The binder, an antibody Fv, covers a patch of beta strands and adjoining loops on a lipocalin-like domain-containing protein from Flavobacterium. This surface mixes greasy methionines with polar and acidic side chains.

Target: MKKINILFVSALTLGLSFASCNNDDNGGSSSSTPSLEGKWIIAKQGMVMDGQESLTNHQNECSTKKDFMELKSGGIIKDVYYPEDCTADITNGSWSKNGNNVTISFEGEDPFTAQIVTLNETNLKVKFIDAETQMTLVAVFNRG

Starting design: VH: QVQLQQSDAELVKPGASVKISCKASGYTFTSNLLHWAKQKPEQGLEWIGYINLDNGDTKYNEKFKGKATLTADKSSSTAYMQLNSLTSEDSAVYFCKRNDFAHWGQGTTLTVSS VL: DIQMTQSPASLSVSVGETVTITCRASENDKMFFAWYQQKQGKSPQLLVYAAEQLFDGVPSRFSGSGSGTQYSLKINSLQSEDFGSYYCQHQRGLILTFGGGTRLEIK

Co-folded model of the target and the binder:
């Protein structure tokens, strides 16, 4: 099964053993509308539980490279996952934005829509319903 | 406050059917799924199935197909589980729970007695 | 098809002792793993979610951990109110699987 970082699918030997110290990340404020295009390095992930976010730091399996996604002009997206051997595992797809909703369709996966909670020059936070568990998941990215 | 209020305990005869209710309050009923679970005395919990409260979709543990039927009424914010062809093996406490980790109904005791 | 093996099935311990309860799951997915406490006649109450996150209001003497397919609940300096039953739960997609339970009794 392909691993796609925004979907939280990381079934290998990843340790999610961090003590969560994250109820403080509301993301930055934004008065302008920075572009969603660019490279986004996954920083934190988690879920909404009883109306509260529970976030943990993303653990990269590769010691020298960080997992990321890249949104390009023309509605092109790629997700780059680095397993422990650091050989890139790339999944391509398409994206479109309507207001604060971003619809993403990766090859081999059903489309999903994420809500942009924060978007500024350095940070992206999105929420979406995980199709498998129907729980609300959260992903936080830093601009790369 | 999120609350799941289940119907009162039931005492029924073998071969009958029963319908257990789970009334939700304190949140948007259709924004979450409801699971049902069975617990026999001195035994663990068994998952029965779920109902998607927005579109009515259901899935059942294979063990409970034909035994349990899950429905919901959006207008009353109430989910239901019907158990058919009751036997003494159906005597248990039955719980509804949200599709989160935290919120359970108080349980409904079903006693099937000849 | 997730299989859950919870151990021990029962423990007889004294107040002040430290207790560890384990679950072995057939899947490695900490995000959707939880621990519950159940008092007699009550519904299960959440202790730990996402394998290691302590639910709000739960005393700090409780902790969860997980590595691979093995998950543990630890109770440090056990109190009289901690006696009861404990269950692990794993969720894969929309399928719930419960451990067989651990009955914690006063010695």
């Amino acid at each position: 099964m392909k691993k796609i970082n925004i979907l939280f699918v990381s079934a290998l030997t990843l340790g999610l053993s961090f003590a969560s110290c994250n109820n403080d990340d509301n993301g930055g404020s934004s008065s302008s509308t920075p572009s969603l295009e660019g490279k986004w390095i996954i920083a934190k992930q988690g879920m909404v539980m009883d109306g509260q976010e529970s976030l943990t730091n993303h653990q990269n399996e590769c010691s020298t490279k960080k997992d990321f996604m890249e949104l390009k002009s023309g509605g092109i997206i790629k997700d780059v996952y680095y397993p422990e051997d650091c050989t890139a595992d790339i999944t391509n797809g398409s994206w479109s934005k309507n207001g604060n909703n971003v619809t993403i369709s990766f090859e081999g996966e059903d489309p999903f829509t994420a809500q942009i909670v924060t978007l500024n020059e350095t940070n992206l936070k999105v929420k979406f319903i995980d199709a498998e568990t129907q729980m609300t998941l959260v992903a936080v990215f830093n601009r790369g | 406050q999120v609350q799941l209020q289940q119907s009162d305990a039931e005492l029924v005869k073998p071969g009958a059917s029963v319908k257990i209710s789970c009334k939700a309050s304190g949140y948007t009923f259709t924004s979450n799924l409801l699971h049902w679970a069975k617990q026999k005395p001195e035994q663990g919990l068994e998952w029965i199935g779920y109902i998607n409260l927005d579109n009515g979709d259901t899935k059942y543990n294979e063990k409970f197909k034909g035994k349990a039927t899950l429905t919901a009424d959006k207008s009353s914010s109430t989910a239901y589980m019907q158990l058919n062809s009751l036997t003494s093996e159906d005597s248990a406490v039955y719980f509804c729970k949200r599709n989160d980790f935290a919120h359970w109904g108080q349980g409904t005791t079903l006693t099937v007695s000849s | 098809d997730i299989q859950m093996t919870q151990s021990p099935a029962s423990l007889s311990v004294s107040v002040g002792e430290t207790v560890t309860i384990t679950c072995r799951a057939s899947e490695n997915d900490k995000m959707f793993f939880a621990w519950y406490q159940q008092k007699q006649g009550k519904s299960p109450q959440l202790l730990v979610y996402a394998a290691e996150q302590l639910f709000d209001g739960v005393p700090s003497r409780f902790s969860g951990s997980g590595s691979g397919t093995q998950y543990s609940l630890k109770i440090n300096s056990l109190q009289s109110e901690d006696f009861g039953s404990y269950y692990c739960q794993h969720q894969r997609g929309l399928i719930l699987t419960f451990g067989g339970g651990t009955r914690l009794e006063i010695k």

All structures and verdicts on binding here come from computed predictions of the interface, not from measurement. Numbering runs sequentially along each chain rather than following an antibody scheme.

At the start, heavy-chain F101 and light-chain F32 and Y49 lie over the strands around target M47, M49 and M135. Heavy-chain N99 and light-chain L94 hydrogen-bond to the loop backbone at target T133 and E132, respectively.

## Variant 1: light-chain G93E

G93, in CDR-L3, only grazes target E132 and T133. With glutamate here, the design is disfavored by the calculation, and the starting design stays. No reliable pose emerges, so we can only infer a cause: the new side chain may crowd the loop or repel target E132.

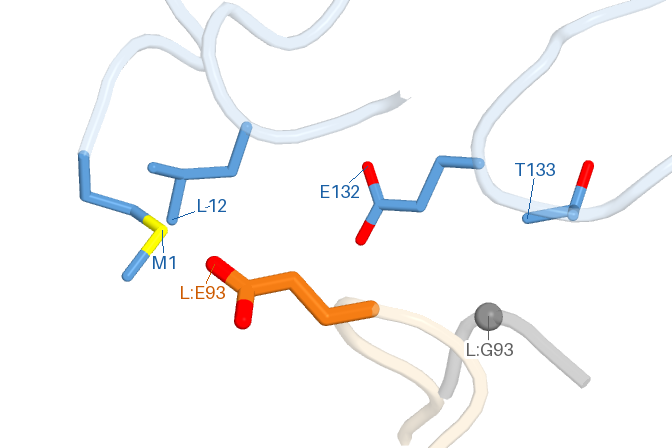
Light-chain G93E near target E132 and T133, with the old side chain gray, the new one orange and target residues blue. Throughout, dashed lines are the polar contacts of just the one model drawn; the text goes by what most predictions agree on, which may be fewer bonds.

## Variant 2: light-chain L94K

L94 shares a backbone hydrogen bond with target E132 and rests against T133 and Q134. The modelled interaction gets stronger with lysine, making this the best design so far.

K94 hydrogen-bonds to the backbone of target A131 and still touches Q134. The pose shifts, and heavy-chain F29 and S31 gain contacts. Lysine plausibly suits this polar, acidic loop because it pairs a long hydrocarbon stem with a charged hydrogen-bond donor.

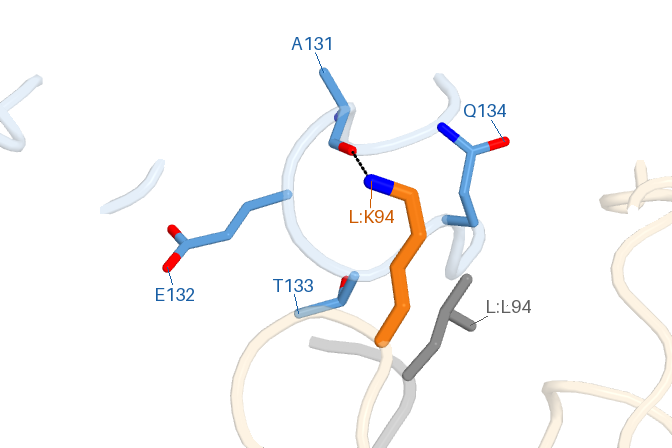
Light-chain L94K beside target A131, E132, T133 and Q134.

## Variant 3: heavy-chain L53P with light-chain M31L/Y49V

Heavy-chain L53 has no lasting target contact. Light-chain M31 lies against target G46 and M47, while framework residue Y49 covers target M47, M49 and S54 and hydrogen-bonds to the serine. The calculation favors the combination, and all three changes are carried forward.

P53 remains out of contact, L31 keeps the same partners, and V49 holds only the methionines. The pose moves again. Heavy-chain F29 and S31 lose their new contacts, but light-chain K30 reaches target Q59, and heavy-chain R98 forms a salt bridge with target D50, although heavy-chain D100 also brings a like charge close. Reseating may explain the gain, but no single change can take the credit.

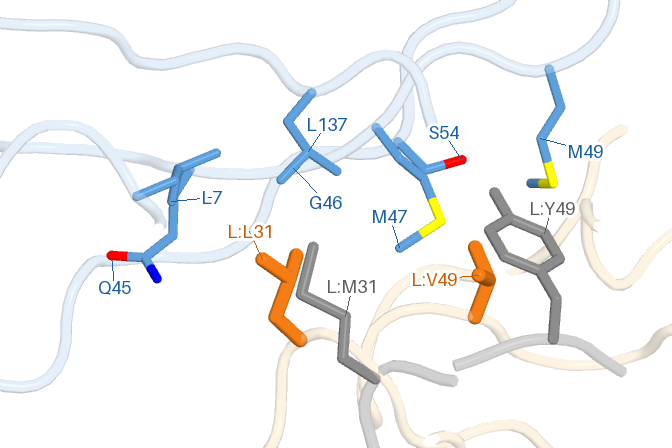
Light-chain M31L/Y49V with target G46, M47, M49 and S54.

## Variant 4: heavy-chain F101P

F101, in CDR-H3, presses against target M47 and M135. Proline makes the modelled interaction stronger and joins the best design so far.

P101 touches target M47 and M49, while light-chain L31 trades target M47 for L137. An aromatic ring is evidently not required. Proline's compact nonpolar ring may fit the methionines better and stiffen the loop.

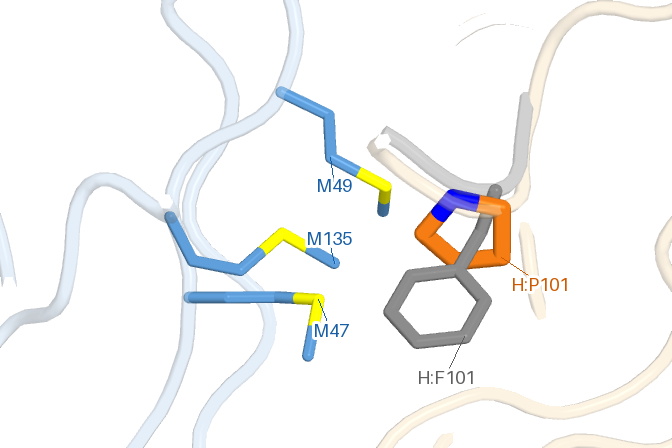
Heavy-chain F101P among target M47, M49 and M135.

## Variant 5: light-chain G93E

This change now meets a different background, in which G93 still just brushes target E132 and T133. It is strongly disfavored by the calculation, and glycine stays.

E93 makes only a glancing contact with target M1. Despite small gains elsewhere, the heavy-chain R98 salt bridge and the hydrogen bond from heavy-chain N99 to target Q134 disappear. Glutamate seems to unsettle the wider interface, so a residue with little direct contact need not be free to vary.

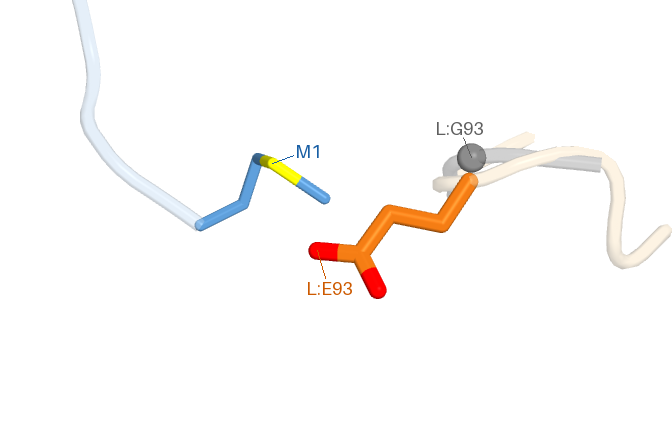
Light-chain G93E and target M1, with the old binder laid onto the new pose.

## Variant 6: light-chain E52D

E52, in CDR-L2, hydrogen-bonds to target T56. The calculation favors aspartate, which is kept.

The hydrogen bond survives, and neighboring light-chain Q53 now also rests against T56. Aspartate offers the same carboxylate on a shorter stem, which probably lets the loop settle closer to the strand.

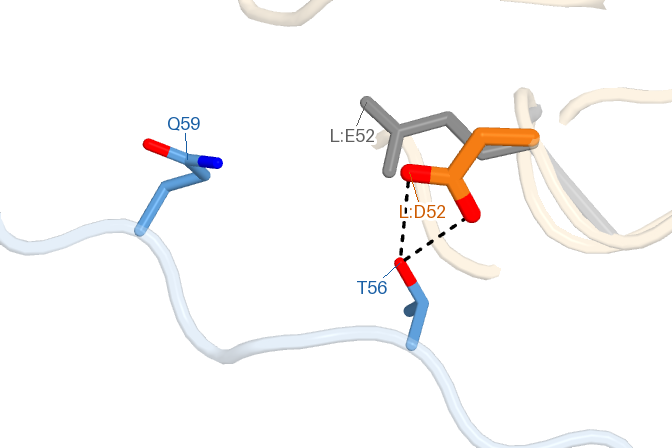
Light-chain E52D near target T56 and Q59.

## Variant 7: light-chain L31F

L31, in CDR-L1, now nestles among target L7, G46 and L137. With phenylalanine the modelled interaction gets much weaker, so leucine remains.

F31 touches target Q45 instead. Light-chain K30 loses its hydrogen bond to the backbone of target N57, and light-chain A50 loses target T56. The rigid ring is probably too large for the leucine's niche and displaces its neighbors.

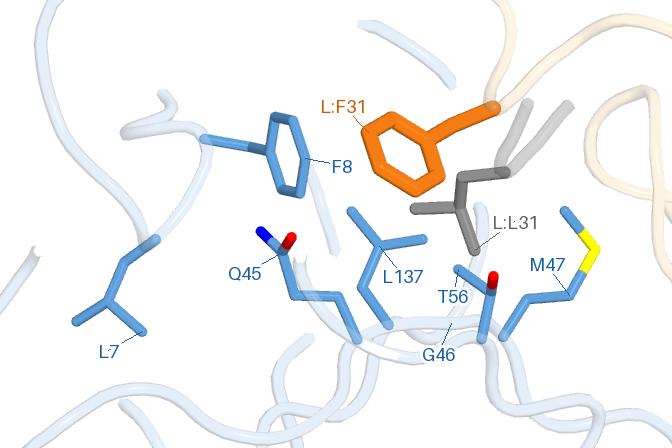
Light-chain L31F with target L7, Q45, G46 and L137.

## Variant 8: heavy-chain D100M with light-chain F32G/G93A

Heavy-chain D100 lies against target M49, close to the like charge of target D50. Light-chain F32 covers target T133 and L137, and G93 skims target E132 and T133. The calculation heavily disfavors this set, and none of it is kept.

There is no dependable pose to inspect. Removing the F32 ring could leave a cavity, and alanine could strain CDR-L3, but we cannot separate these effects from that of D100M.

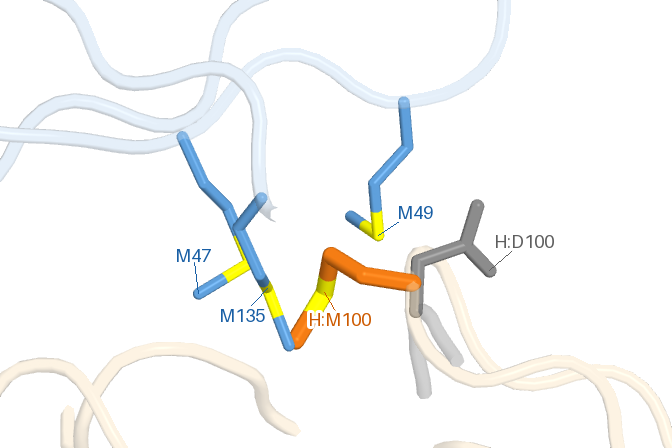
Heavy-chain D100M near target M47, M49 and M135, with the variant laid onto the earlier design's pose.

## Variant 9: light-chain D52Q

D52 hydrogen-bonds to target T56. Glutamine leaves the modelled interaction far weaker, and aspartate is retained.

Q52 still bonds to T56, but its neighbors suffer. Light-chain K30 leaves T56 and bonds to target Q59, and light-chain Q53 loses its bond to the backbone of target L55. Glutamate, aspartate and glutamine all reach T56, so that bond cannot explain their differences. Short length, perhaps together with negative charge, appears to keep the surrounding residues in place.

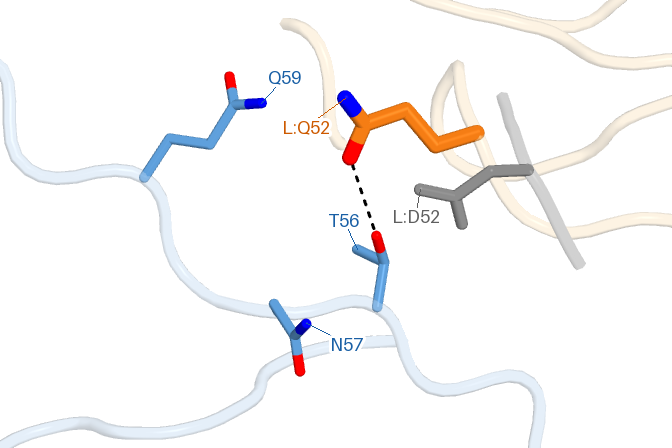
Light-chain D52Q beside target T56, N57 and Q59.

## Variant 10: light-chain K30N

K30 stretches along target T56 and Q59, hydrogen-bonding to T56 and the backbone of N57. Asparagine is sharply disfavored by the calculation and is not adopted.

N30 bonds only to Q59. Light-chain G66 gains a backbone bond there too, but light-chain Q91 and K94 both lose target T133. Asparagine likely lacks the reach to span this stretch as lysine does.

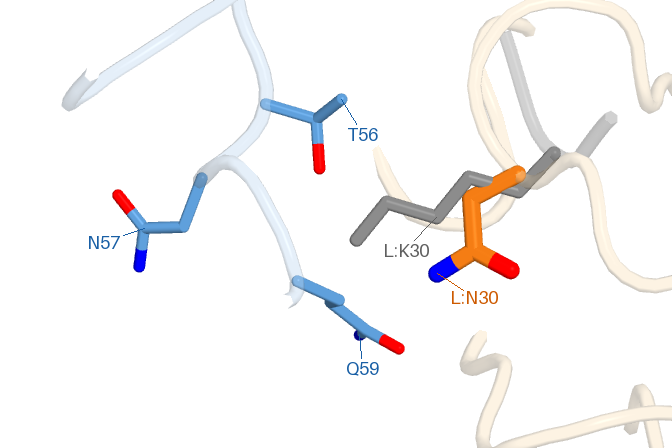
Light-chain K30N with target T56, N57 and Q59.

## Variant 11: light-chain V49L

V49 sits against target M47 and M49. With leucine, the modelled interaction is essentially unchanged, and the best design so far keeps valine.

L49 additionally reaches target S54, and heavy-chain A102 meets target M49. Either aliphatic side chain seems to cover the methionines adequately, and the extra contacts bring no clear predicted benefit.

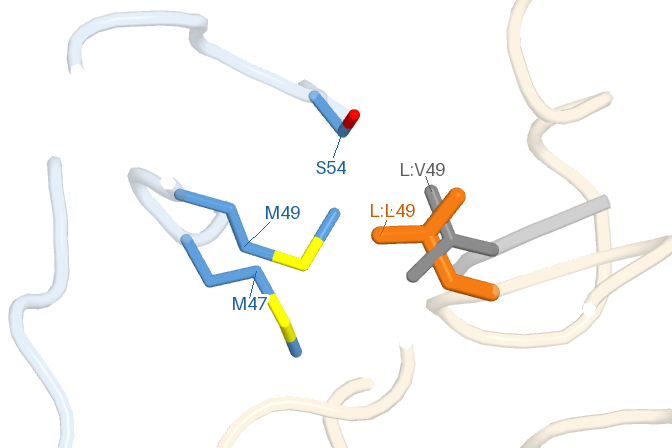
Light-chain V49L with target M47, M49 and S54.

## Variant 12: heavy-chain P53L with light-chain V49Y/K94L

These changes restore three starting residues. Heavy-chain P53 has no persistent contact, light-chain V49 touches target M47 and M49, and light-chain K94 runs along target A131 to Q134, hydrogen-bonding to the backbone. The modelled interaction weakens greatly, and the reversions are dropped.

No pose is predicted reliably. Losing lysine probably contributes, given variant 2, but the other two changes may matter as well.

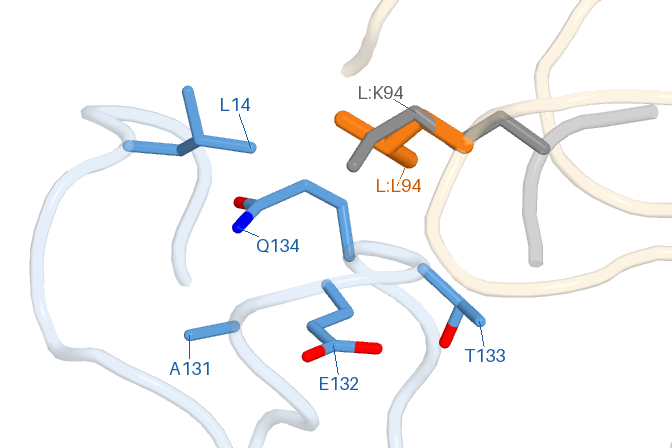
Light-chain K94L near target A131, E132, T133 and Q134.

## Variant 13: light-chain F55I

F55, in CDR-L2, leans on target M49. The calculation has no real preference between the two residues, so phenylalanine stays.

I55 scarcely reaches M49. That contact appears to add little, perhaps because light-chain V49 and heavy-chain P101 already cover this methionine.

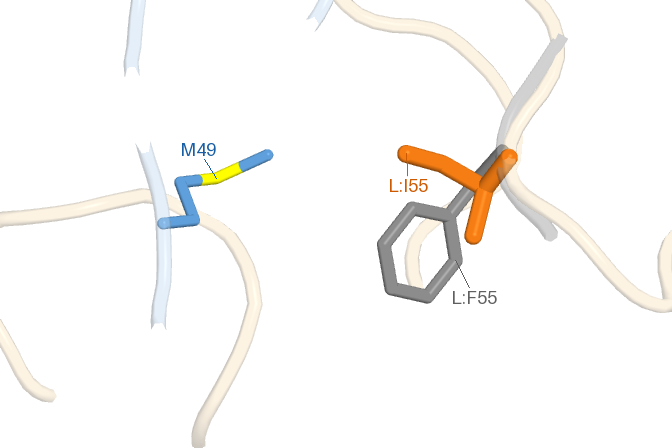
Light-chain F55I next to target M49.

## Variant 14: light-chain K94H

K94 hydrogen-bonds to the backbone of target A131 and E132 and lies along T133 and Q134. Histidine is disfavored by a wide margin in the calculation, leaving lysine in place.

With no trustworthy pose, contacts cannot explain the result. Histidine is shorter, stiffer and mostly uncharged, so it may be unable to follow the loop. Leucine also lacks lysine's reach and charge.

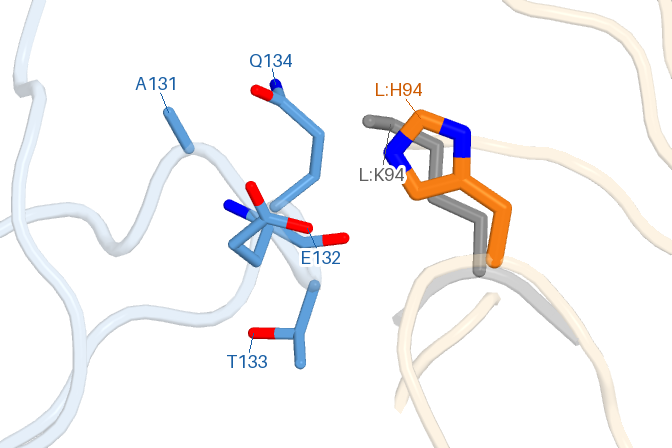
Light-chain K94H near target A131 to Q134, with the variant laid onto the earlier design's pose.

## Variant 15: light-chain D29E/L31F/F55R

D29 lightly touches target L7, L31 sits among target L7, G46 and L137, and F55 contacts target M49. Together the changes give a much weaker modelled interaction and are discarded.

E29 grazes target K3, F31 moves to target Q45 and T56, and R55 still meets target M49. Light-chain K30 and A50 lose the same contacts as in variant 7, and heavy-chain P101 loses target M47. L31F is the likely main cause, since it is strongly disfavored alone, but the other changes are not tested separately.

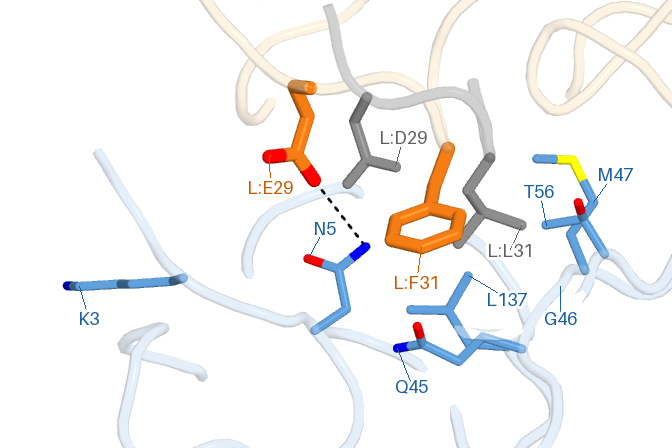
Light-chain D29E/L31F near target K3, Q45, G46, T56 and L137.

## What the predictions favor

The best design overall is variant 6, whose predicted interface is confident and whose modelled interaction is far stronger than at the start. It carries heavy-chain L53P/F101P and light-chain M31L/Y49V/E52D/L94K.

Final design: VH: QVQLQQSDAELVKPGASVKISCKASGYTFTSNLLHWAKQKPEQGLEWIGYINPDNGDTKYNEKFKGKATLTADKSSSTAYMQLNSLTSEDSAVYFCKRNDPAHWGQGTTLTVSS VL: DIQMTQSPASLSVSVGETVTITCRASENDKLFFAWYQQKQGKSPQLLVVAADQLFDGVPSRFSGSGSGTQYSLKINSLQSEDFGSYYCQHQRGKILTFGGGTRLEIK

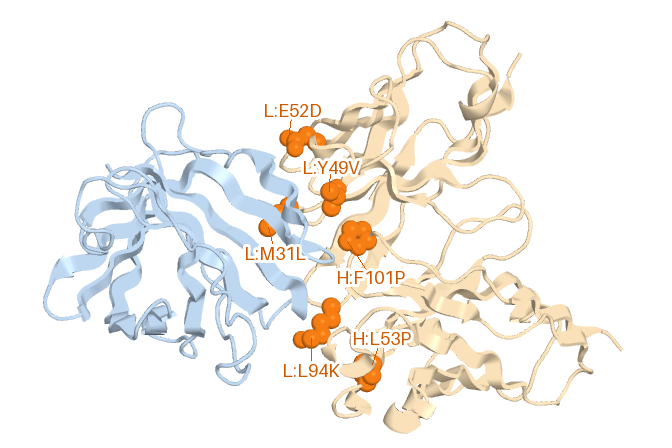
The final complex, with the target pale blue, the binder pale orange and side chains that differ from the start as orange spheres.

Over target M47 and M49, the predictions favor compact nonpolar side chains: proline at heavy-chain 101 and valine or leucine at light-chain 49, with light-chain 55 accepting phenylalanine or isoleucine. The niche beside target G46 and L137 suits leucine at light-chain 31, and light-chain F32 covers target L137 alongside it.

On the polar flanks, they favor side chains of the proper length and charge. Lysine at light-chain 30 and aspartate at light-chain 52 hold the stretch around target T56. Lysine at light-chain 94 follows the loop from target A131 to Q134, supported by hydrogen bonds from light-chain Q91 and heavy-chain N99 to the target backbone. Heavy-chain R98 pairs with target D50, though its contribution is never isolated.

In the light chain, the predictions argue against phenylalanine at 31, asparagine at 30, glutamine at 52, histidine at 94 and glutamate in place of G93.